User: The target is a bacterial MABP domain-containing protein, possibly just one domain of it. Where does this 65-residue minibinder sit?
Target: MATPIQQLTNQVDDNPGPKYQPPWDFLPVDTNTGVGGKYIYIGYISGDSNPVTSINFVAYSQAQANPPSGWSWTGQDLKQGAGGKFIYMIWKNGEPGKQPISALQLLVTNQPSPPYIAGYEAINQDLNQGAGGPYIWPYYSTTVQMQAKAEAILVKE
Starting binder: MNTLAIKFNENLYELADEIVKKFPKFKFKYEIKDGKLILYSKSFSQLRYILKDLSKKYKPKKFIQ

This is the structural model for those sequences.
């Protein structure tokens, strides 16, 4: 019932974001949180045309020219400018028999293993591996709807 | 659905009308409830854009996500 994620991307900038970049929505967590380097955000488009069915994060000691065979990626090192491992988000679309992924989130924490989050599956890859900051644990769900809630106060002077 | 709730020190119905007129191509719904203008959209980026644009005219005091 949740609308799937159909596309994934990255936004990279010298300044804090995420910046408005249609048609993309972005997770609010910089993958370089606490460790310097570029400001890097995971972006997505929700929809049920060829939905994402697998997401993973993989770490290497060296930069990679190609994703693992059969996986899609942007090629963006999520640690650009910060040190540590080279870490890439990879995904697959439309795999037969797999439930579409409907949500993705990142948890910044001091816990060295990903805590349980109801409705989500943890991906056991710290996005700050080797960089010396807080832990950043990714999670995906096939049942939770991507949903952002915000509140603002505006004043007419 | 993504949501943005706006508190405003003047008329919320006039603010809603201003937003609707300014962004005719954006796909969103709204309601006024509990002293807030609540915008709903499948695109959170459109809601962020609306807020950023309104902040050029009105003074932002707080933003929480």
């Amino acid at each position: 019932m949740a609308t799937p994620i159909q596309q994934l991307t990255n936004q990279v900038d010298d300044n804090p974001g995420p910046k408005y970049q249609p048609p993309w929505d972005f997770l609010p967590v910089d993958t370089n949180t606490g460790v310097g380097g570029k400001y890097i955000y995971i972006g997505y488009i929700s929809g049920d045309s060829n939905p994402v069915t697998s997401i993973n994060f993989v770490a290497y000691s060296q930069a990679q020219a190609n994703p693992p065979s059969g996986w899609s990626w942007t090629g963006q090192d999520l640690k650009q400018g910060a040190g540590g491992k080279f870490i890439y988000m990879i995904w697959k679309n439309g795999e037969p028999g797999k439930q579409p992924i409907s949500a993705l989130q990142l948890l910044v924490t001091n816990q060295p293993s990903p805590p349980y989050i109801a409705g989500y599956e943890a991906i056991n890859q710290d996005l700050n591996q080797g960089a010396g900051g807080p832990y950043i644990w990714p999670y995906y769900s096939t049942t939770v709807q991507m949903q952002a809630k915000a509140e603002a106060i505006l004043v007419k002077e | 659905m993504n949501t943005l709730a706006i508190k405003f020190n003047e008329n919320l119905y006039e603010l809603a009308d201003e937003i609707v007129k300014k962004f005719p191509k954006f796909k969103f719904k709204y309601e006024i409830k509990d002293g807030k203008l609540i915008l709903y959209s499948k695109s959170f980026s459109q809601l962020r854009y609306i807020l950023k644009d309104l902040s050029k005219k009105y003074k932002p005091k707080k933003f929480i996500q």

Reply: It pairs its first and fourth strands with either edge of the target's A148–V155 strand, while its second helix meets the target loop around P18, Y20 and D25. All structures and binding outcomes here come from computer models, not measurements. The starting design is our first reference for comparison.

User: Trial 1 makes F44L and Y49Q in that helix. F44 touches target D25, A148 and A150, and Y49 rests on target Y20. What happens?

Reply: Predicted affinity is lower. The model cannot place this variant reliably, so its contacts cannot explain why.

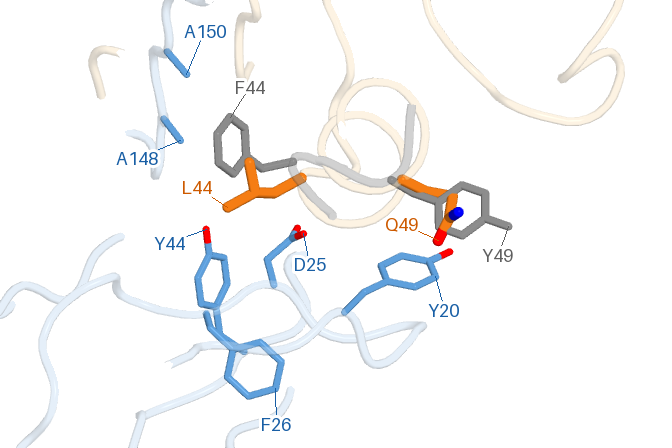
F44L and Y49Q overlaid on the earlier pose near target Y20, D25, A148 and A150, with old side chains gray, new ones orange and target residues blue. In every panel, a dashed line is a polar contact in that particular model; a bond that most other predictions lack is treated as absent in the text.

User: Trial 2 is N9D with Y58V. N9 touches target V155 and hydrogen-bonds to the K156 backbone; Y58 also touches K156.

Reply: Predicted affinity is much lower, again without a dependable pose. Disturbing two neighbors of target K156 may loosen that end of the interface.

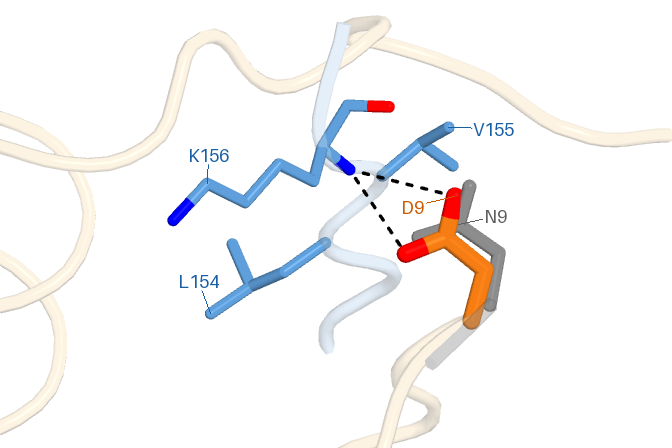
N9D beside target L154, V155 and K156.

User: Trial 3 brings K42Q and P60L. K42 grazes target D25, and P60, in the fourth strand, grazes target I153 and L154.

Reply: This pair gives higher predicted affinity and becomes the reference. Q42 still only grazes the target, but binder L60 and Y58 now rest against target L154. Fuller hydrophobic cover there is a plausible reason, though neither mutation is tested alone.

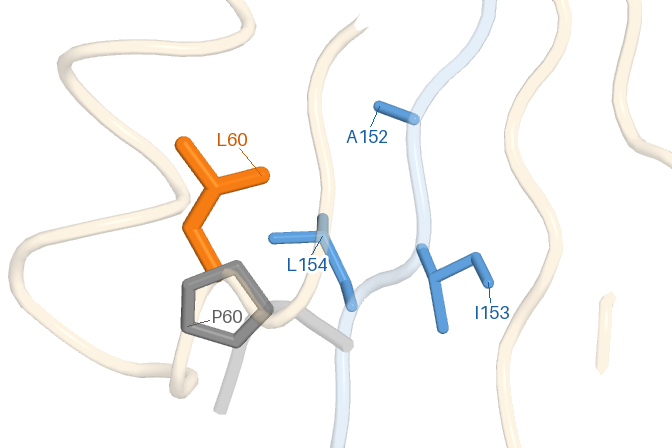
P60L beside target A152, I153 and L154.

User: Trial 4 combines N9E, L60D and F63E. The original residues contact target V155 and K156, L154, and A150, respectively.

Reply: Predicted affinity is far lower, and the pose is uncertain. Putting carboxylates where hydrophobic side chains met target L154 and A150 is probably costly, since burying charge means stripping away water.

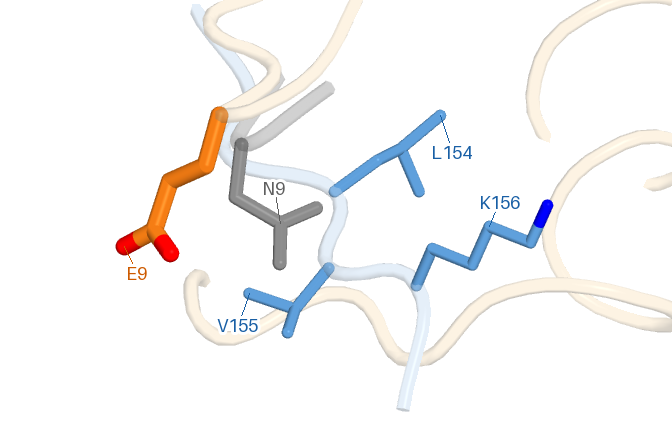
N9E overlaid on the earlier pose near target L154, V155 and K156.

User: Trial 5 has M1Q, N9D and Y49M. M1 brushes target M146 and Q147, N9 bonds to the target's K156 backbone, and Y49 lies on target Y20.

Reply: The result is lower predicted affinity. Q1 stays peripheral. D9 keeps the hydrogen bond but, like binder F8, stops packing against target K156, and M49 scarcely reaches target Y20. Thinner contact at both sites may be responsible.

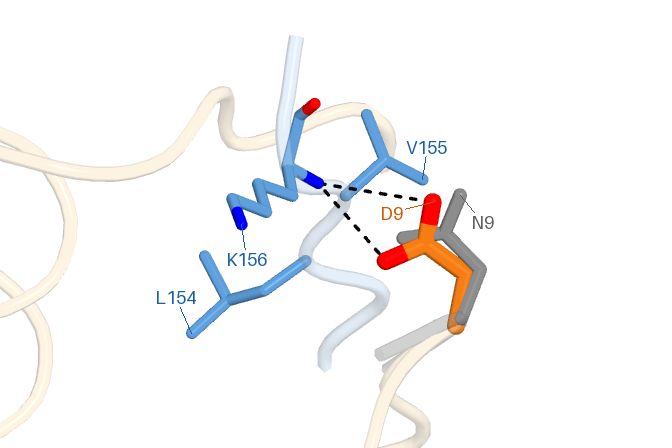
N9D near target L154, V155 and K156.

User: Trial 6 pairs A5E with F44Y. A5 makes backbone bonds to target A150 and A152; F44 touches target A148 and A150 and bonds to D25 through its backbone.

Reply: Predicted affinity comes out lower. E5 preserves the strand pairing but sits near target E151, suggesting charge repulsion. Y44 keeps the alanine contacts and loses the bond to target D25, so either mutation could contribute.

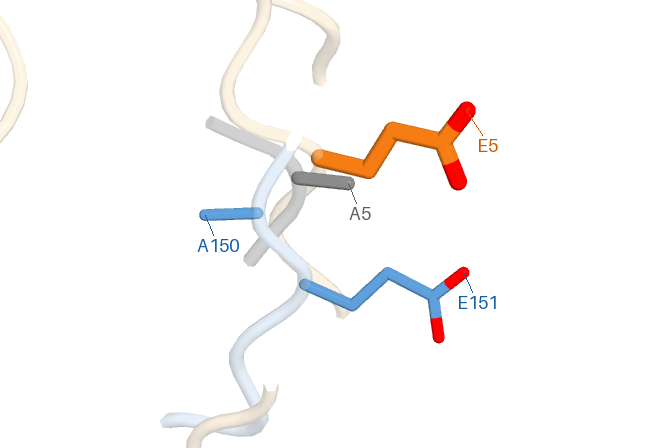
A5E beside target A150 and E151.

User: Trial 7 is N2E, T3Y and N11K. N2 bonds to the target's A148 backbone, T3 pairs with target A148 and A150, and N11 has no stable contact.

Reply: These leave predicted affinity much lower. The strand's hydrogen bonds survive, E2 shifts its packing to target Q147, Y3 reaches target K149, and K11 stays free. Binder F44 loses its bond to target D25, but the contacts hardly explain so large a drop.

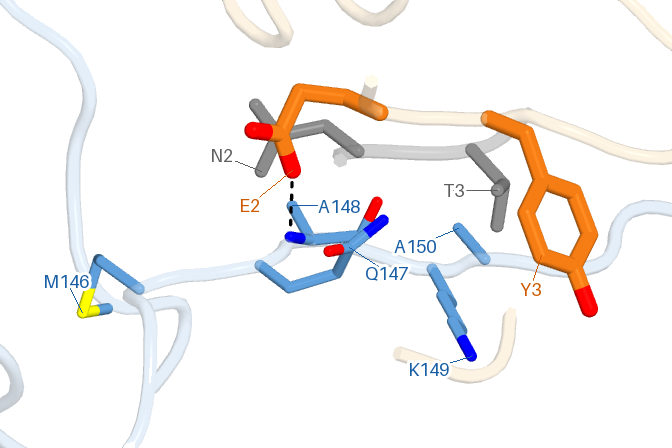
T3Y and N2E along target M146 to A150.

User: What about trial 8, with L4F, Y49R and Y58W? L4 touches target A150, Y49 target Y20, and Y58 target L154 and K156.

Reply: Predicted affinity is far lower, with no trustworthy pose. The larger rings might crowd the strand interface, but that is conjecture.

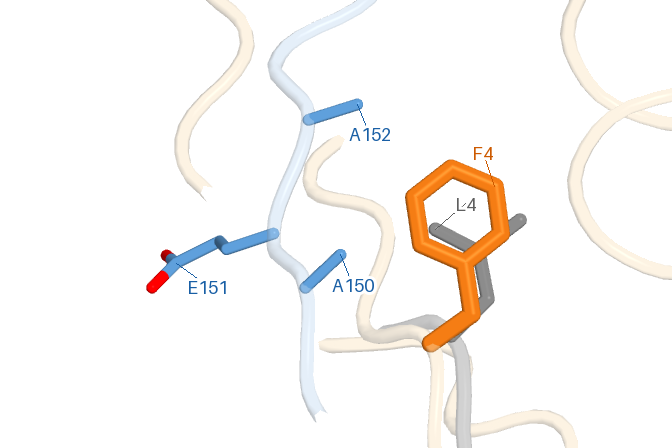
L4F beside target A150, E151 and A152.

User: Trial 9 makes R48Y, L60M and K62L. R48 skims target P18 and Y20, L60 touches target L154, and K62 pairs with target I153.

Reply: Here predicted affinity is lower. Y48 gains contacts with target G17 and P18, and M60 still meets L154. However, L62 loses the pairing with target I153, and binder F63 now pairs with target E151. The fourth strand seems to shift, which may outweigh the gains at the loop.

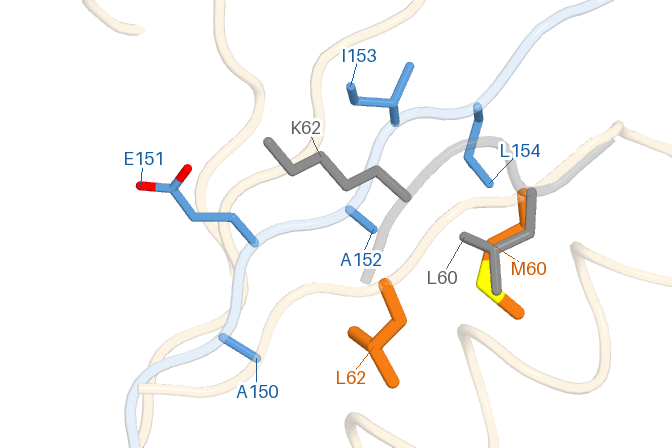
K62L and L60M along target A150 to L154, with the old binder overlaid on the new pose.

User: Trial 10 combines L4F and R48Q. L4 sits on target A150, while R48 lightly touches target P18 and Y20.

Reply: Predicted affinity is much lower. F4 spreads across target A150 to A152, and binder K36 gains a salt bridge to target E151, while Q48 has no lasting contact. Added contacts need not mean a better fit, and these do not reveal the cause.

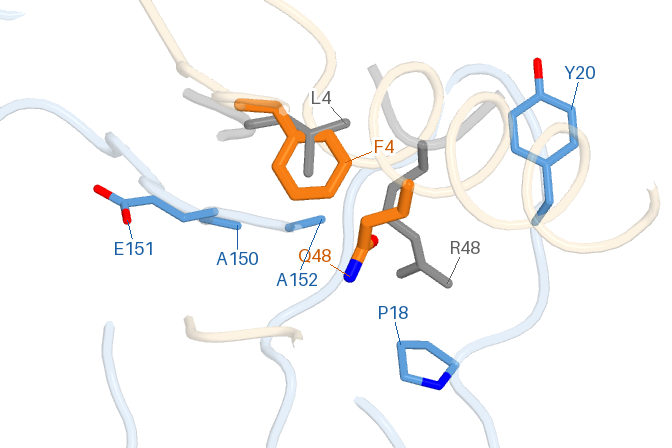
L4F and R48Q with target P18, Y20 and A150 to A152.

User: Trial 11 is E10G and F63W. E10 leans on target K156, and F63 on target A150.

Reply: Lower predicted affinity follows. W63 still touches target A150 without gaining a partner, and G10 loses target K156. That loss, or glycine's extra flexibility, could account for it.

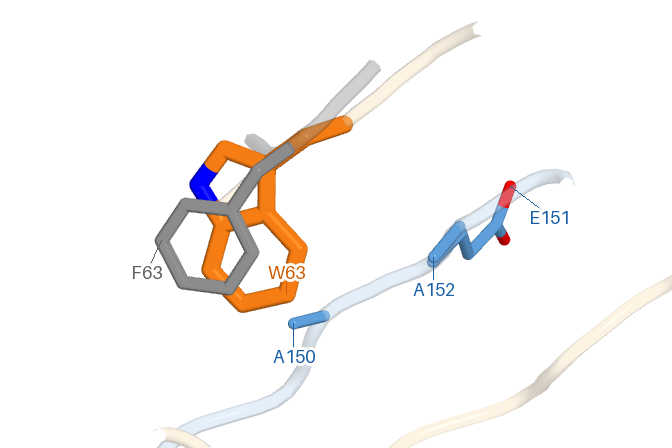
F63W beside target A150, E151 and A152.

User: Trial 12 makes F44Y, Y49E and K52E in the helix. F44 contacts target D25, A148 and A150, Y49 lies on target Y20, and K52 has no regular partner.

Reply: Predicted affinity is much higher, making this the reference. Y44 touches target P18, P28 and A148 and keeps the D25 bond. E49 packs against target K19 and Y20 and bonds to the Y20 backbone, while E52 remains free. Binder S45, Q46 and R48 also gain loop contacts. The helix apparently seats better, perhaps helped by negative charge near target K19. F44Y also appears in trial 6, so its value may depend on the accompanying mutations.

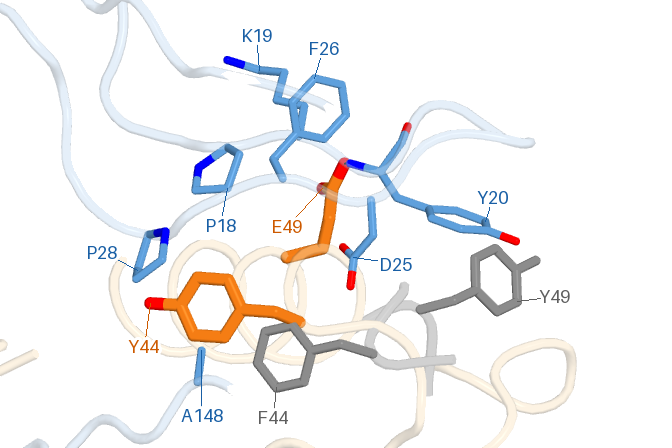
F44Y and Y49E among target P18, K19, Y20, D25, P28 and A148.

User: Trial 13 has F26L, E49F and K59W. Binder F26 touches target Y20, E49 engages target K19 and Y20, and K59 forms a salt bridge with target E157.

Reply: Predicted affinity ends up far lower. L26 loses its contact, and F49 touches target Y20 without the hydrogen bond. W59 keeps its strand pairing but cannot form the salt bridge. Binder Y44 also leaves both target prolines. Nonpolar packing seems a poor substitute for these polar links.

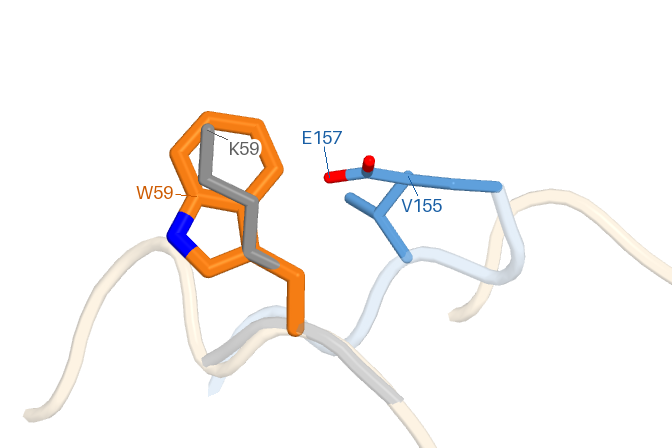
K59W beside target V155 and E157, with the old binder overlaid on the new pose.

User: Trial 14 is M1S, Q42H and Y44F. M1 grazes target M146 to A148, Q42 grazes target D25, and Y44 contacts target P18, D25, P28 and A148.

Reply: The set has much lower predicted affinity. S1 remains marginal and H42 loses touch. F44 sits on target D25, A148 and A150, away from the prolines, and binder S45 loses its loop packing and a D25 hydrogen bond. The tyrosine may help position the helix, though it is not isolated here.

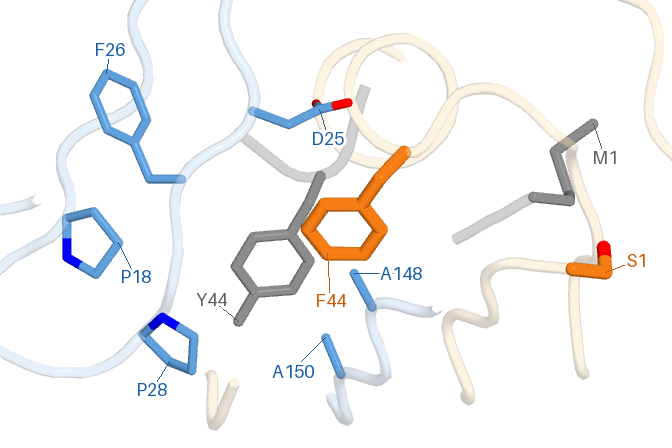
Y44F and M1S with target P18, D25, P28, A148 and A150.

User: Trial 15 pairs L51F with F63H. L51 covers target A152 and L154, and F63 covers target A150.

Reply: Predicted affinity is far lower. F51 keeps only target A152, and H63 leaves A150, just brushing E151 and A152. This nonpolar face probably suits the original shapes better than a bulkier residue at 51 and a more polar ring at 63.

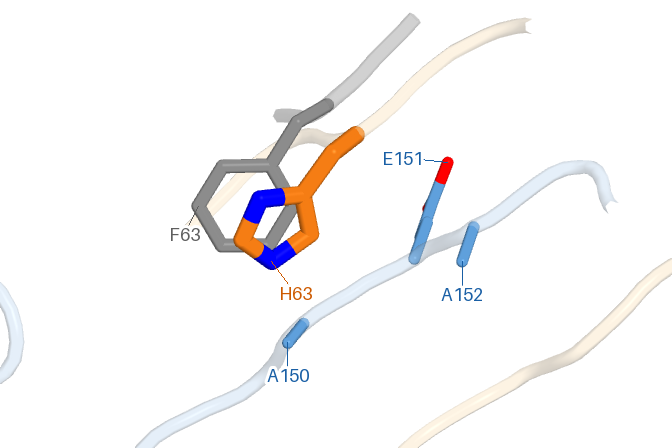
F63H beside target A150, E151 and A152.

User: Trial 16 makes L4M and R48L. L4 touches target A150 and E151, and R48 bonds to the target's G17 backbone.

Reply: Much lower predicted affinity results. M4 retains only target A150. L48, whose side chain cannot hydrogen-bond, meets target Y20, P22 and P23 instead, while binder Y44 and S45 lose target P18. The helix likely sits differently against the loop.

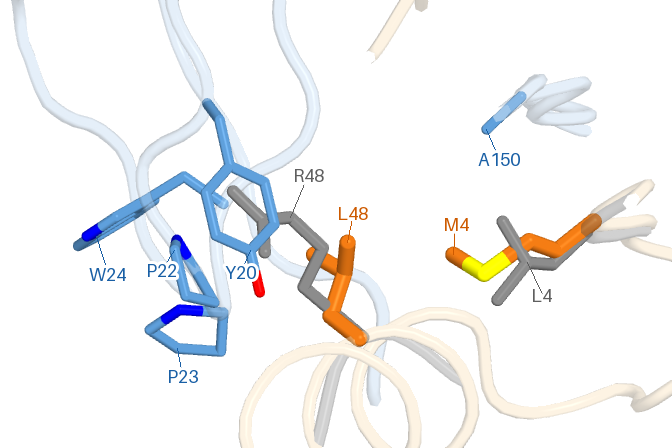
R48L and L4M with target Y20, P22, P23 and A150, the old binder overlaid on the new pose.

User: Which design is best overall?

Reply: The one from trial 12, carrying K42Q, F44Y, Y49E, K52E and P60L. Its predicted affinity is much higher than the start's, and its interface is modelled with confidence.
Final binder: MNTLAIKFNENLYELADEIVKKFPKFKFKYEIKDGKLILYSQSYSQLREILEDLSKKYKLKKFIQ

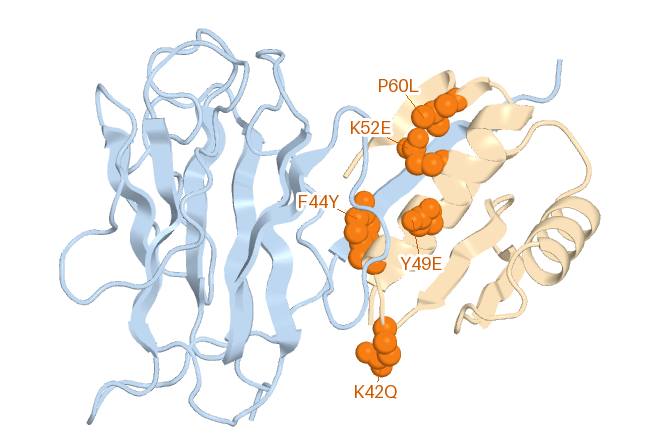
The final complex, with the target pale blue, the binder pale orange and mutated side chains as orange spheres.

User: What does this target want from a binder?

Reply: The predictions favor backbone pairing on both edges of the target strand, through binder T3, A5 and K7 on one side and K59, K61, K62 and I64 on the other. They favor closely fitting hydrophobic side chains, binder L4, I6, F8, L51, L54, L60 and F63, over target A150, A152 and L154. Binder N9, E10 and Y58 surround target K156, and a positive charge at binder 59 complements target E157.

At the target loop, they favor binder tyrosine 44 by the prolines, serine 45 bonding to D25, arginine 48 reaching G17 and glutamate 49 beside K19 and Y20. They disfavor acids on the hydrophobic patch or near target E151, extra bulk at binder 4, 51 and 63, and replacing polar anchors with nonpolar side chains. Because mutations always come in groups here, each single-position preference remains an inference.